# Nanobody mutations at the helical face of PrtN

## The starting interface

The starting design is a nanobody (VHH) modeled against the pyocin activator protein PrtN from Endozoicomonas.

Target sequence: MLYGKYKKPVINLSECCEEVLGLCYKNAREAARRCELPFPVVRTRNTRHAPYLVHIRDLARYLDSTFEDARKDFDKL

Starting nanobody: EVQLQASGGGFVQPGGSLRLSCAASGATGALYIMGWFRQAPGKEREFVSAIIVVFGSRHYYADSVKGRFTISRDNSKNTVYLQMNSLRAEDTATYYCAWLRIGYGGTREGYWGQGTQVTVSS

This is the structural model for those sequences.
């Protein structure tokens, strides 16, 4: 239950990137700049210092989609 | 690579309980799924339950086991458990632990453990 863990509907990309993506924040931030992340991110301001934010619902949707893809592929292993 | 050790199978009466465990070794630093599949004689392998190993964890269940089975994880031992309650004869099967890397960038890598037999009979 991701919402219960973070106790807020939006988190910084830095809080989840290593565990969810396997990327350090530097690399996750670069992927965010290139619109290459597998879930949407936003900035509150269009400045170079503004953090990238992730809505918990989008993160959950990404995890569910990843599970469905993996479930279909298990028999091919 | 990743090695999986599954245990906890056995013989149990209908309505009884068993707890399966699966310990993974060799897994490092990647987002992955661990889960359980089962296969009864003469039937195709079917999904039972899975967990995506990330904070708070997301849990998935086949409809046939919802409310009776619970998947969980021990973070300190890289081990997942399947608590099976209210067991029925149709739960009789060989249960297989599975591990699948879900890497950003599309890399797929997966492993199966050896099966453990669960038999539910009066």
């Amino acid at each position: 239950m991701l919402y219960g863990k973070y106790k807020k509907p939006v988190i910084n990309l830095s809080e989840c990137c290593e565990e969810v993506l396997g990327l350090c924040y530097k690399n996750a931030r670069e992927a965010a700049r290139r619109c290459e992340l597998p879930f949407p991110v936003v900035r509150t301001r269009n400045t170079r210092h503004a953090p990238y934010l992730v809505h918990i619902r989008d993160l959950a949707r990404y995890l569910d989609s990843t599970f469905e893809d993996a479930r279909k592929d298990f028999d091919k292993l | 690579e990743v090695q999986l050790q599954a245990s906890g199978g056995g013989f149990v009466q209908p309505g009884g309980s068993l707890r399966l465990s699966c310990a993974a070794s060799g897994a490092t630093g990647a987002l992955y799924i661990m889960g359980w599949f089962r296969q009864a004689p003469g039937k195709e392998r079917e999904f039972v339950s899975a967990i995506i190993v990330v904070f708070g964890s997301r849990h998935y269940y086949a409809d046939s086991v919802k409310g009776r089975f619970t998947i969980s994880r021990d973070n300190s031992k890289n081990t997942v458990y399947l608590q099976m309650n209210s067991l029925r004869a149709e739960d009789t099967a060989t249960y297989y632990c599975a591990w699948l890397r879900i890497g950003y960038g599309g890399t797929r890598e997966g492993y199966w453990g050896q099966g453990t037999q669960v038999t539910v009979s009066s």

Numbering runs sequentially along each chain, with no antibody scheme. All structures here are computed, so every effect on binding is a prediction rather than a measurement.

The nanobody lies along a target helix bearing Leu63, Phe67 and Phe74, which it covers with CDR and framework side chains. Its Arg58 and Arg108 form salt bridges with target Asp64 and Asp73. Each trial mutates the template, the best design so far.

## The helix face and CDR3

Trial 1. Our model suggests that I33H/G56Y greatly hinders recognition of the target. In the template, CDR1 Ile33 rests on target Phe67, and CDR2 Gly56 grazes target Lys5. The variant has no reliable pose. A polar ring at 33 or bulk at 56 could be responsible.

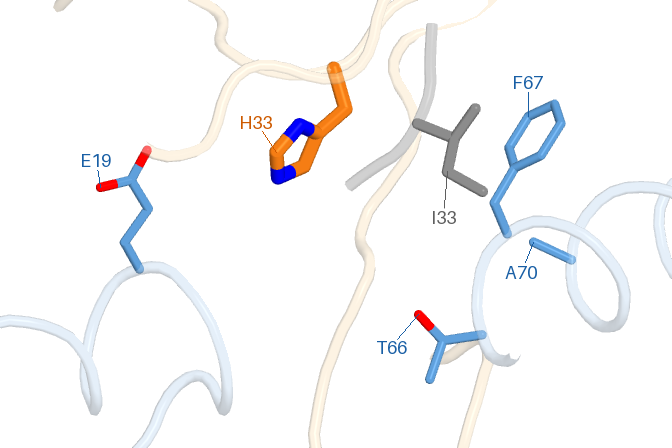
I33H near target Thr66, Phe67 and Ala70, with the old side chain gray, the new one orange and target residues blue. Throughout, dashed lines are the polar contacts of just the one model drawn; the text counts only contacts that most of the models share.

Trial 2. I102V/Y104H lowers predicted affinity. In CDR3, Ile102 contacts target Thr66, while Tyr104 lies against target Leu21, Leu23, Glu36, Leu37 and Pro38 and hydrogen-bonds to the Glu36 backbone. Both replacements are smaller and may cover less surface, but the variant cannot be placed with confidence.

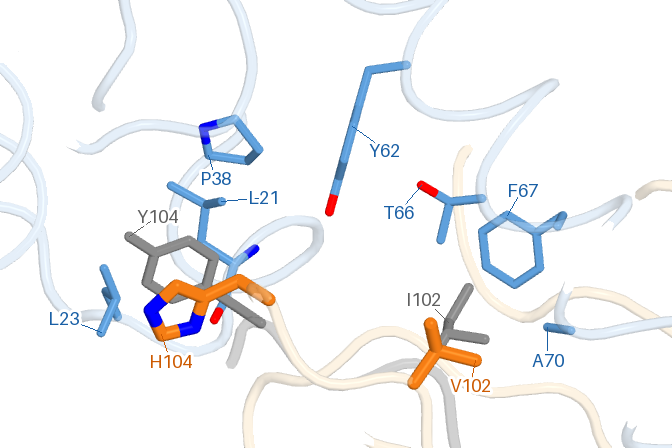
I102V/Y104H near target Leu21, Leu23, Pro38 and Thr66.

Trial 3. In the R58L/Y104M variant, predicted recognition is poorer. Leucine cannot reproduce the salt bridge from CDR2 Arg58 to target Asp64, and methionine lacks the ring and hydroxyl of Tyr104. The pose is uncertain, and either loss could matter.

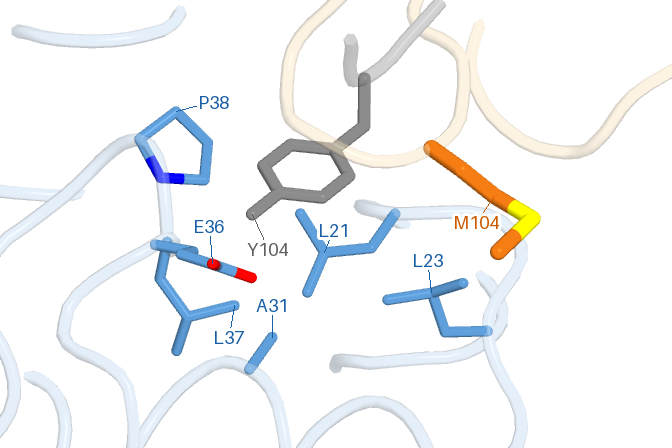
Y104M near target Leu21, Leu23, Glu36 and Pro38.

Trial 4. With A98I/G110A, the modeled interaction is essentially preserved. In CDR3, Ile98 touches target Phe74 as alanine did, and Ala110 reaches that ring where glycine only brushed target Leu77. The added bulk seems tolerated without benefit, so the template stays.

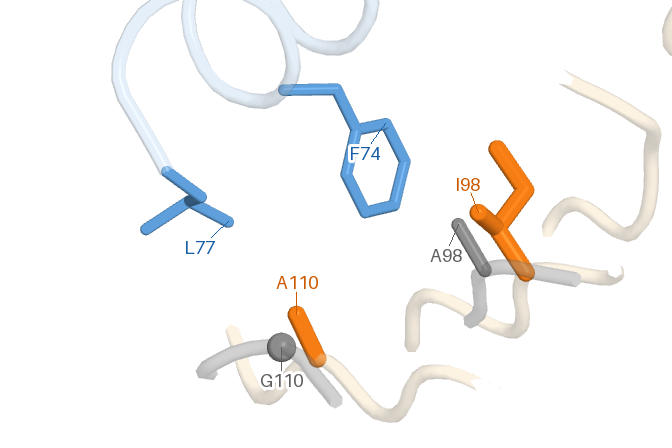
A98I/G110A beside target Phe74 and Leu77.

Trial 5. Our model suggests that Y104R/R108Y hinders recognition, and it finds no dependable pose. The pair brings a charge to a leucine-rich target patch and removes the one that met target Asp73. Every variant lacking Tyr104 has lost ground, though each carries a second mutation.

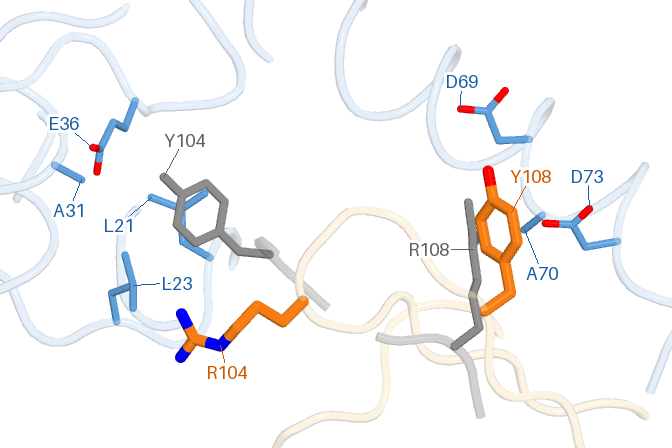
Y104R/R108Y, laid onto the template's pose, near target Leu21, Leu23, Glu36 and Asp73.

## CDR1 and CDR2 over Leu63 and Phe67

Trial 6. I52P leaves predicted affinity about unchanged. CDR2 position 52 trades target Leu63 for Phe67. The binder's Leu31 also gains Phe67, while its Phe47 and Ala50 lose it. The packing appears redistributed without net gain, and Ile52 stays.

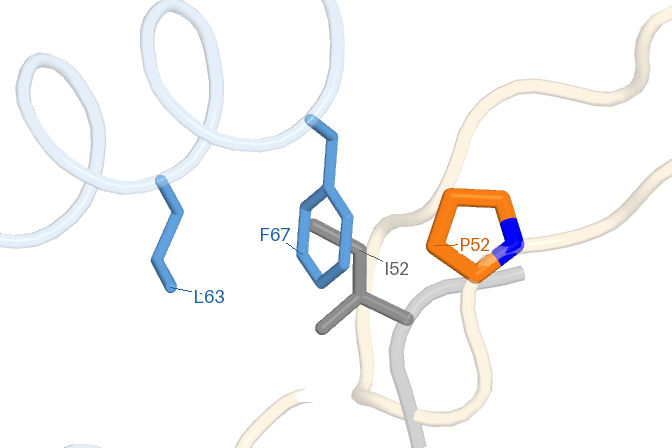
I52P beside target Leu63 and Phe67.

Trial 7. In the L31F/I52V variant, predicted recognition is poorer. The template's Leu31 sits against target Val20 and Leu63, and its Ile52 against Leu63. Phenylalanine may crowd the site or valine underfill it, but without a trustworthy pose neither explanation can be checked.

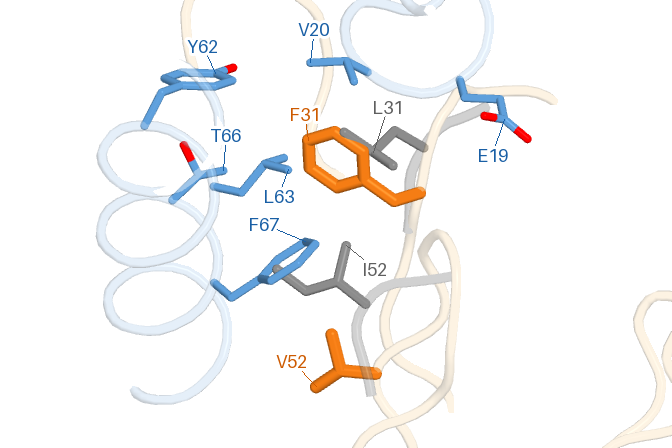
L31F/I52V near target Val20, Leu63 and Phe67.

Trial 8. With I52M, the modeled interaction is strengthened. Isoleucine reached only target Leu63, whereas methionine spans Leu63, Thr66 and Phe67. The binder's Tyr104 loses its packing against target Glu36. A flexible side chain without a β-branch may settle more easily on this helix, although the extra contacts need not be the cause. Met52 joins the template.

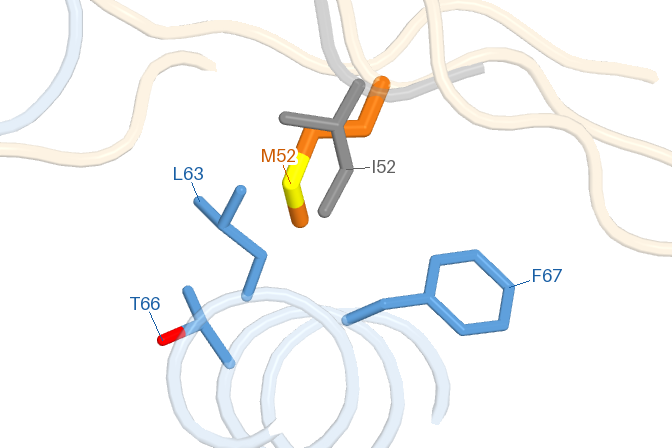
I52M beside target Leu63, Thr66 and Phe67.

Trial 9. Our model suggests that I33V/M52L has little effect on recognition. Val33 keeps the contact with target Phe67, while Leu52 touches only target Leu63. Methionine's wider reach therefore looks dispensable, at least alongside Val33. The template is unchanged.

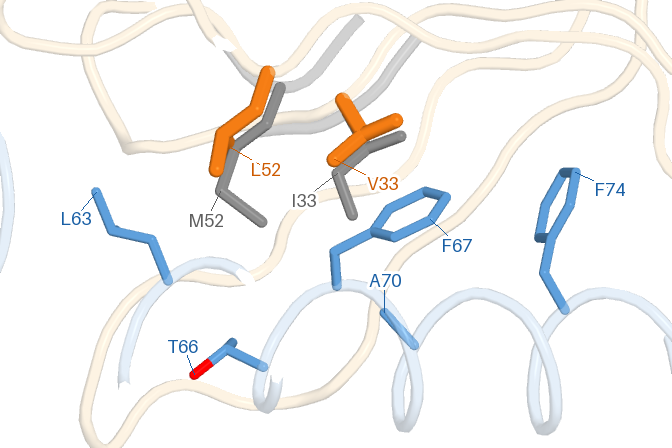
I33V/M52L near target Leu63, Thr66 and Phe67.

Trial 10. L31V lowers predicted affinity. In these models, both leucine and valine only skim target Glu19 and Val20, so the contacts do not explain the loss. Leucine may help shape CDR1.

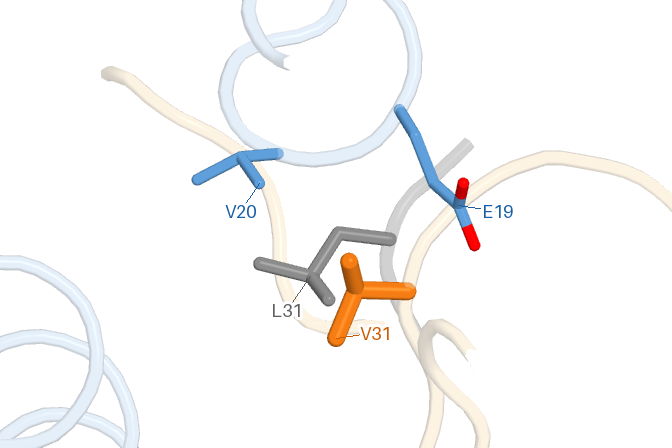
L31V beside target Glu19 and Val20.

Trial 11. In the I33V variant, predicted recognition is intact. Valine still meets target Phe67, while the binder's Met52 loses target Thr66 and its Tyr104 gains target Pro38. Isoleucine's extra carbon seems to matter little, and the template keeps Ile33.

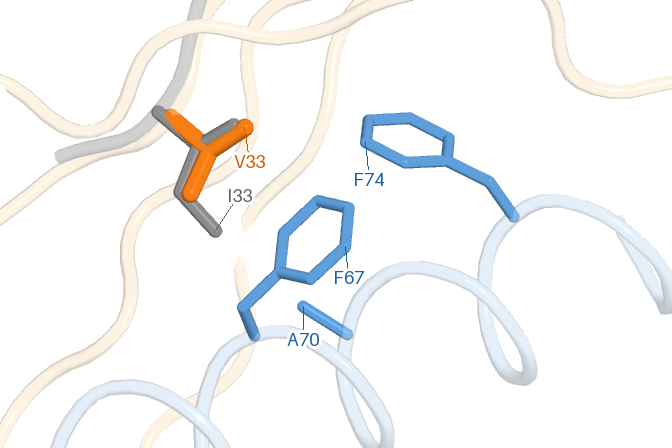
I33V near target Phe67, Ala70 and Phe74.

Trial 12. With I33P, the modeled interaction is greatly weakened. Isoleucine lay against target Phe67, but the proline variant has no credible pose. Since valine is tolerated, smaller size alone is an unlikely cause. Proline removes a backbone NH and restricts the chain, which may distort the base of CDR1.

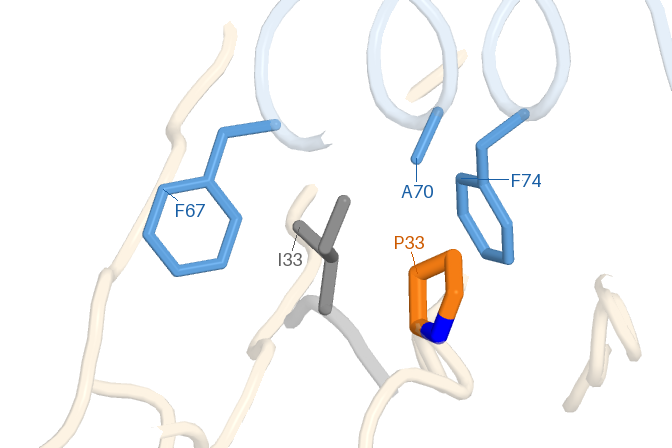
I33P near target Phe67, Ala70 and Phe74.

## The Phe74 patch and the flank of CDR2

Trial 13. Our model suggests that A98L barely affects recognition. Position 98 shifts from target Phe74 to Leu77, and the binder's Leu100 exchanges target Ala70 for Leu77. As in trial 4, a larger hydrophobe seems to bring no advantage, so Ala98 stays.

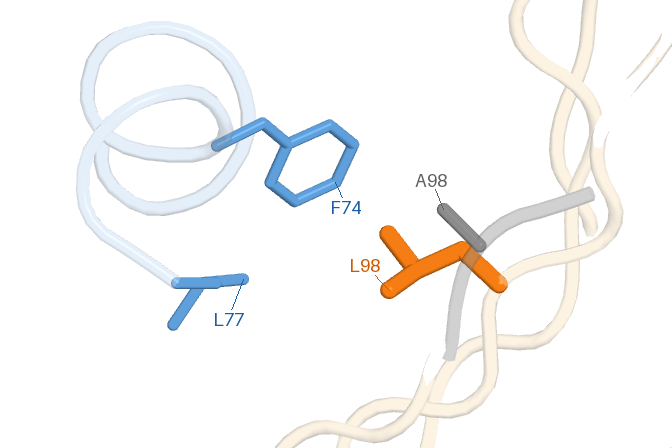
A98L beside target Phe74 and Leu77.

Trial 14. G56E lowers predicted affinity. Glycine lightly touches target Lys5 and Glu19, whereas glutamate leans on Lys5 without forming a salt bridge. This part of CDR2 may need glycine's small size or backbone freedom, which would also fit trial 1.

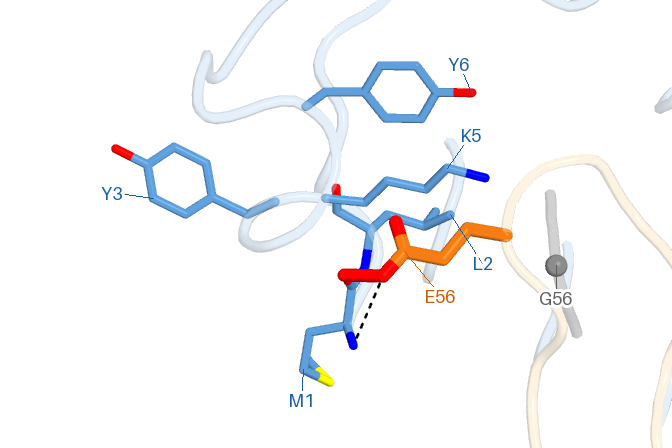
G56E near target Met1, Leu2, Lys5 and Tyr6.

Trial 15. In the R58Y variant, predicted recognition is far better. Arginine touched target Leu63 and paired with Asp64. Tyrosine hydrogen-bonds to Asp64 and packs against it and against target Met1, Leu63 and Phe67. The binder's Phe47 and Ala50 switch from Phe67 to Phe74, and its Phe37 gains target Leu77. The ring probably covers more hydrophobic surface while the hydroxyl still serves the aspartate, something the leucine in trial 3 could not do. Tyr58 enters the template.

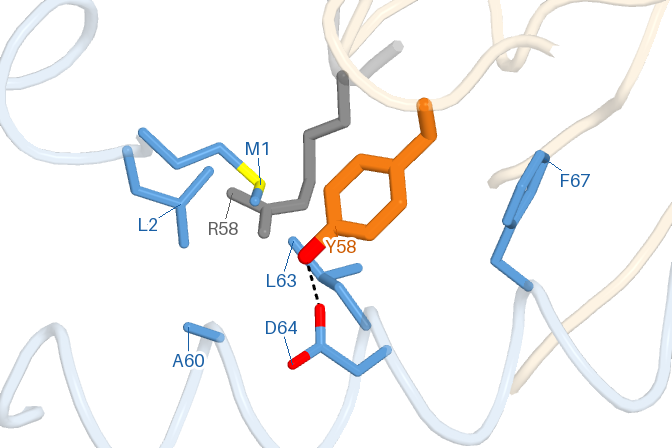
R58Y beside target Met1, Leu63, Asp64 and Phe67.

## CDR1 and CDR3 at the acidic edges

Trial 16. With A30G/I33V, the modeled interaction is strengthened. Ala30 only grazed target Glu18, Glu19 and Gly22, whereas Gly30 makes a backbone-to-backbone hydrogen bond with Glu18. Val33 retains target Phe67 and Phe74 but gives up Ala70. I33V was neutral on an earlier template, which hints at a role for glycine, but A30G is not tested alone. Both mutations are carried forward.

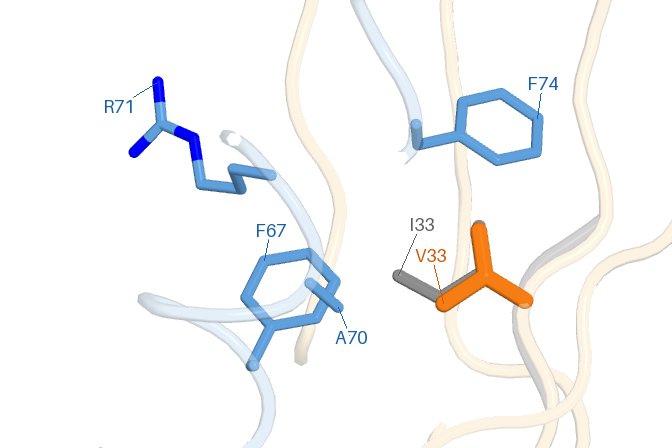
I33V near target Phe67, Ala70 and Phe74.

Trial 17. Our model suggests that G30Q hinders recognition. The backbone bond to target Glu18 disappears, and glutamine makes only glancing contact with target Gly22. Contacts gained elsewhere, including a hydrogen bond from the binder's Tyr104 to the target Glu36 backbone, do not compensate. Glycine plausibly allows a closer backbone approach than alanine or glutamine.

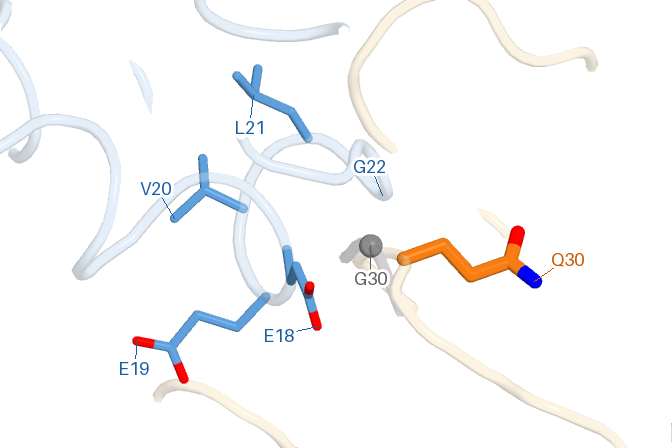
G30Q near target Glu18, Glu19 and Gly22.

Trial 18. R108K keeps predicted affinity about the same. Lysine forms a salt bridge with target Asp73 just as arginine does, suggesting that either positive side chain serves. The template retains Arg108.

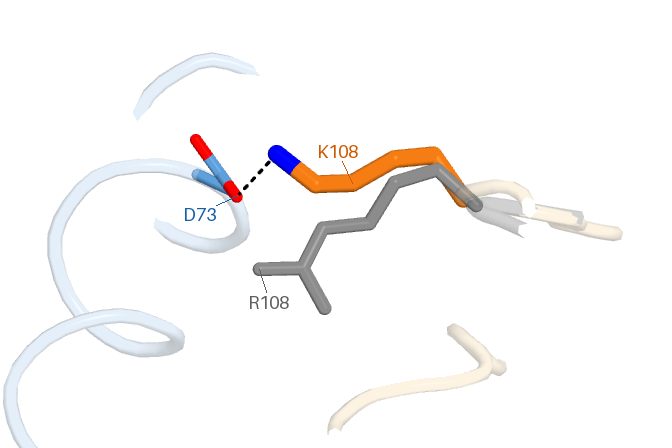
R108K beside target Asp73.

## The assembled interface

The best design is the one from trial 16, carrying A30G/I33V/I52M/R58Y. Its interface is modeled with confidence, and its predicted binding is far better than that of the starting nanobody.

Final nanobody: EVQLQASGGGFVQPGGSLRLSCAASGATGGLYVMGWFRQAPGKEREFVSAIMVVFGSYHYYADSVKGRFTISRDNSKNTVYLQMNSLRAEDTATYYCAWLRIGYGGTREGYWGQGTQVTVSS

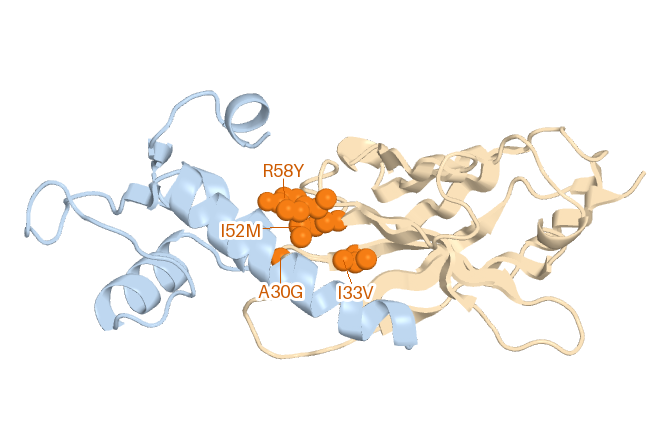
The final complex, with the target pale blue, the binder pale orange and side chains that differ from the start as orange spheres.

## What PrtN wants from a binder

The predictions favor hydrophobic coverage of target Leu63, Phe67 and Phe74, with polar partners for the nearby aspartates. The clearest preference is for tyrosine at binder position 58, combining ring packing with a hydrogen bond to target Asp64. Position 52 favors methionine, with leucine comparable alongside Val33. Position 33 accepts isoleucine or valine, and position 31 does best with leucine among the residues tried.

At the edges, the models favor glycine at binder positions 30 and 56, and accept arginine or lysine at 108 opposite target Asp73. Tyr104 looks worth keeping against target Leu21, Leu23 and Pro38, though that evidence comes only from paired mutations. The binder's Phe37, Phe47, Phe55, Tyr60 and Leu100 also line the interface, but their substitution is untested.

The predictions argue against proline at 33, valine at 31, glutamine at 30 and glutamate at 56. Histidine at 33 and tyrosine at 56 are suspect as a pair, and extra bulk at 98 brings no computed gain.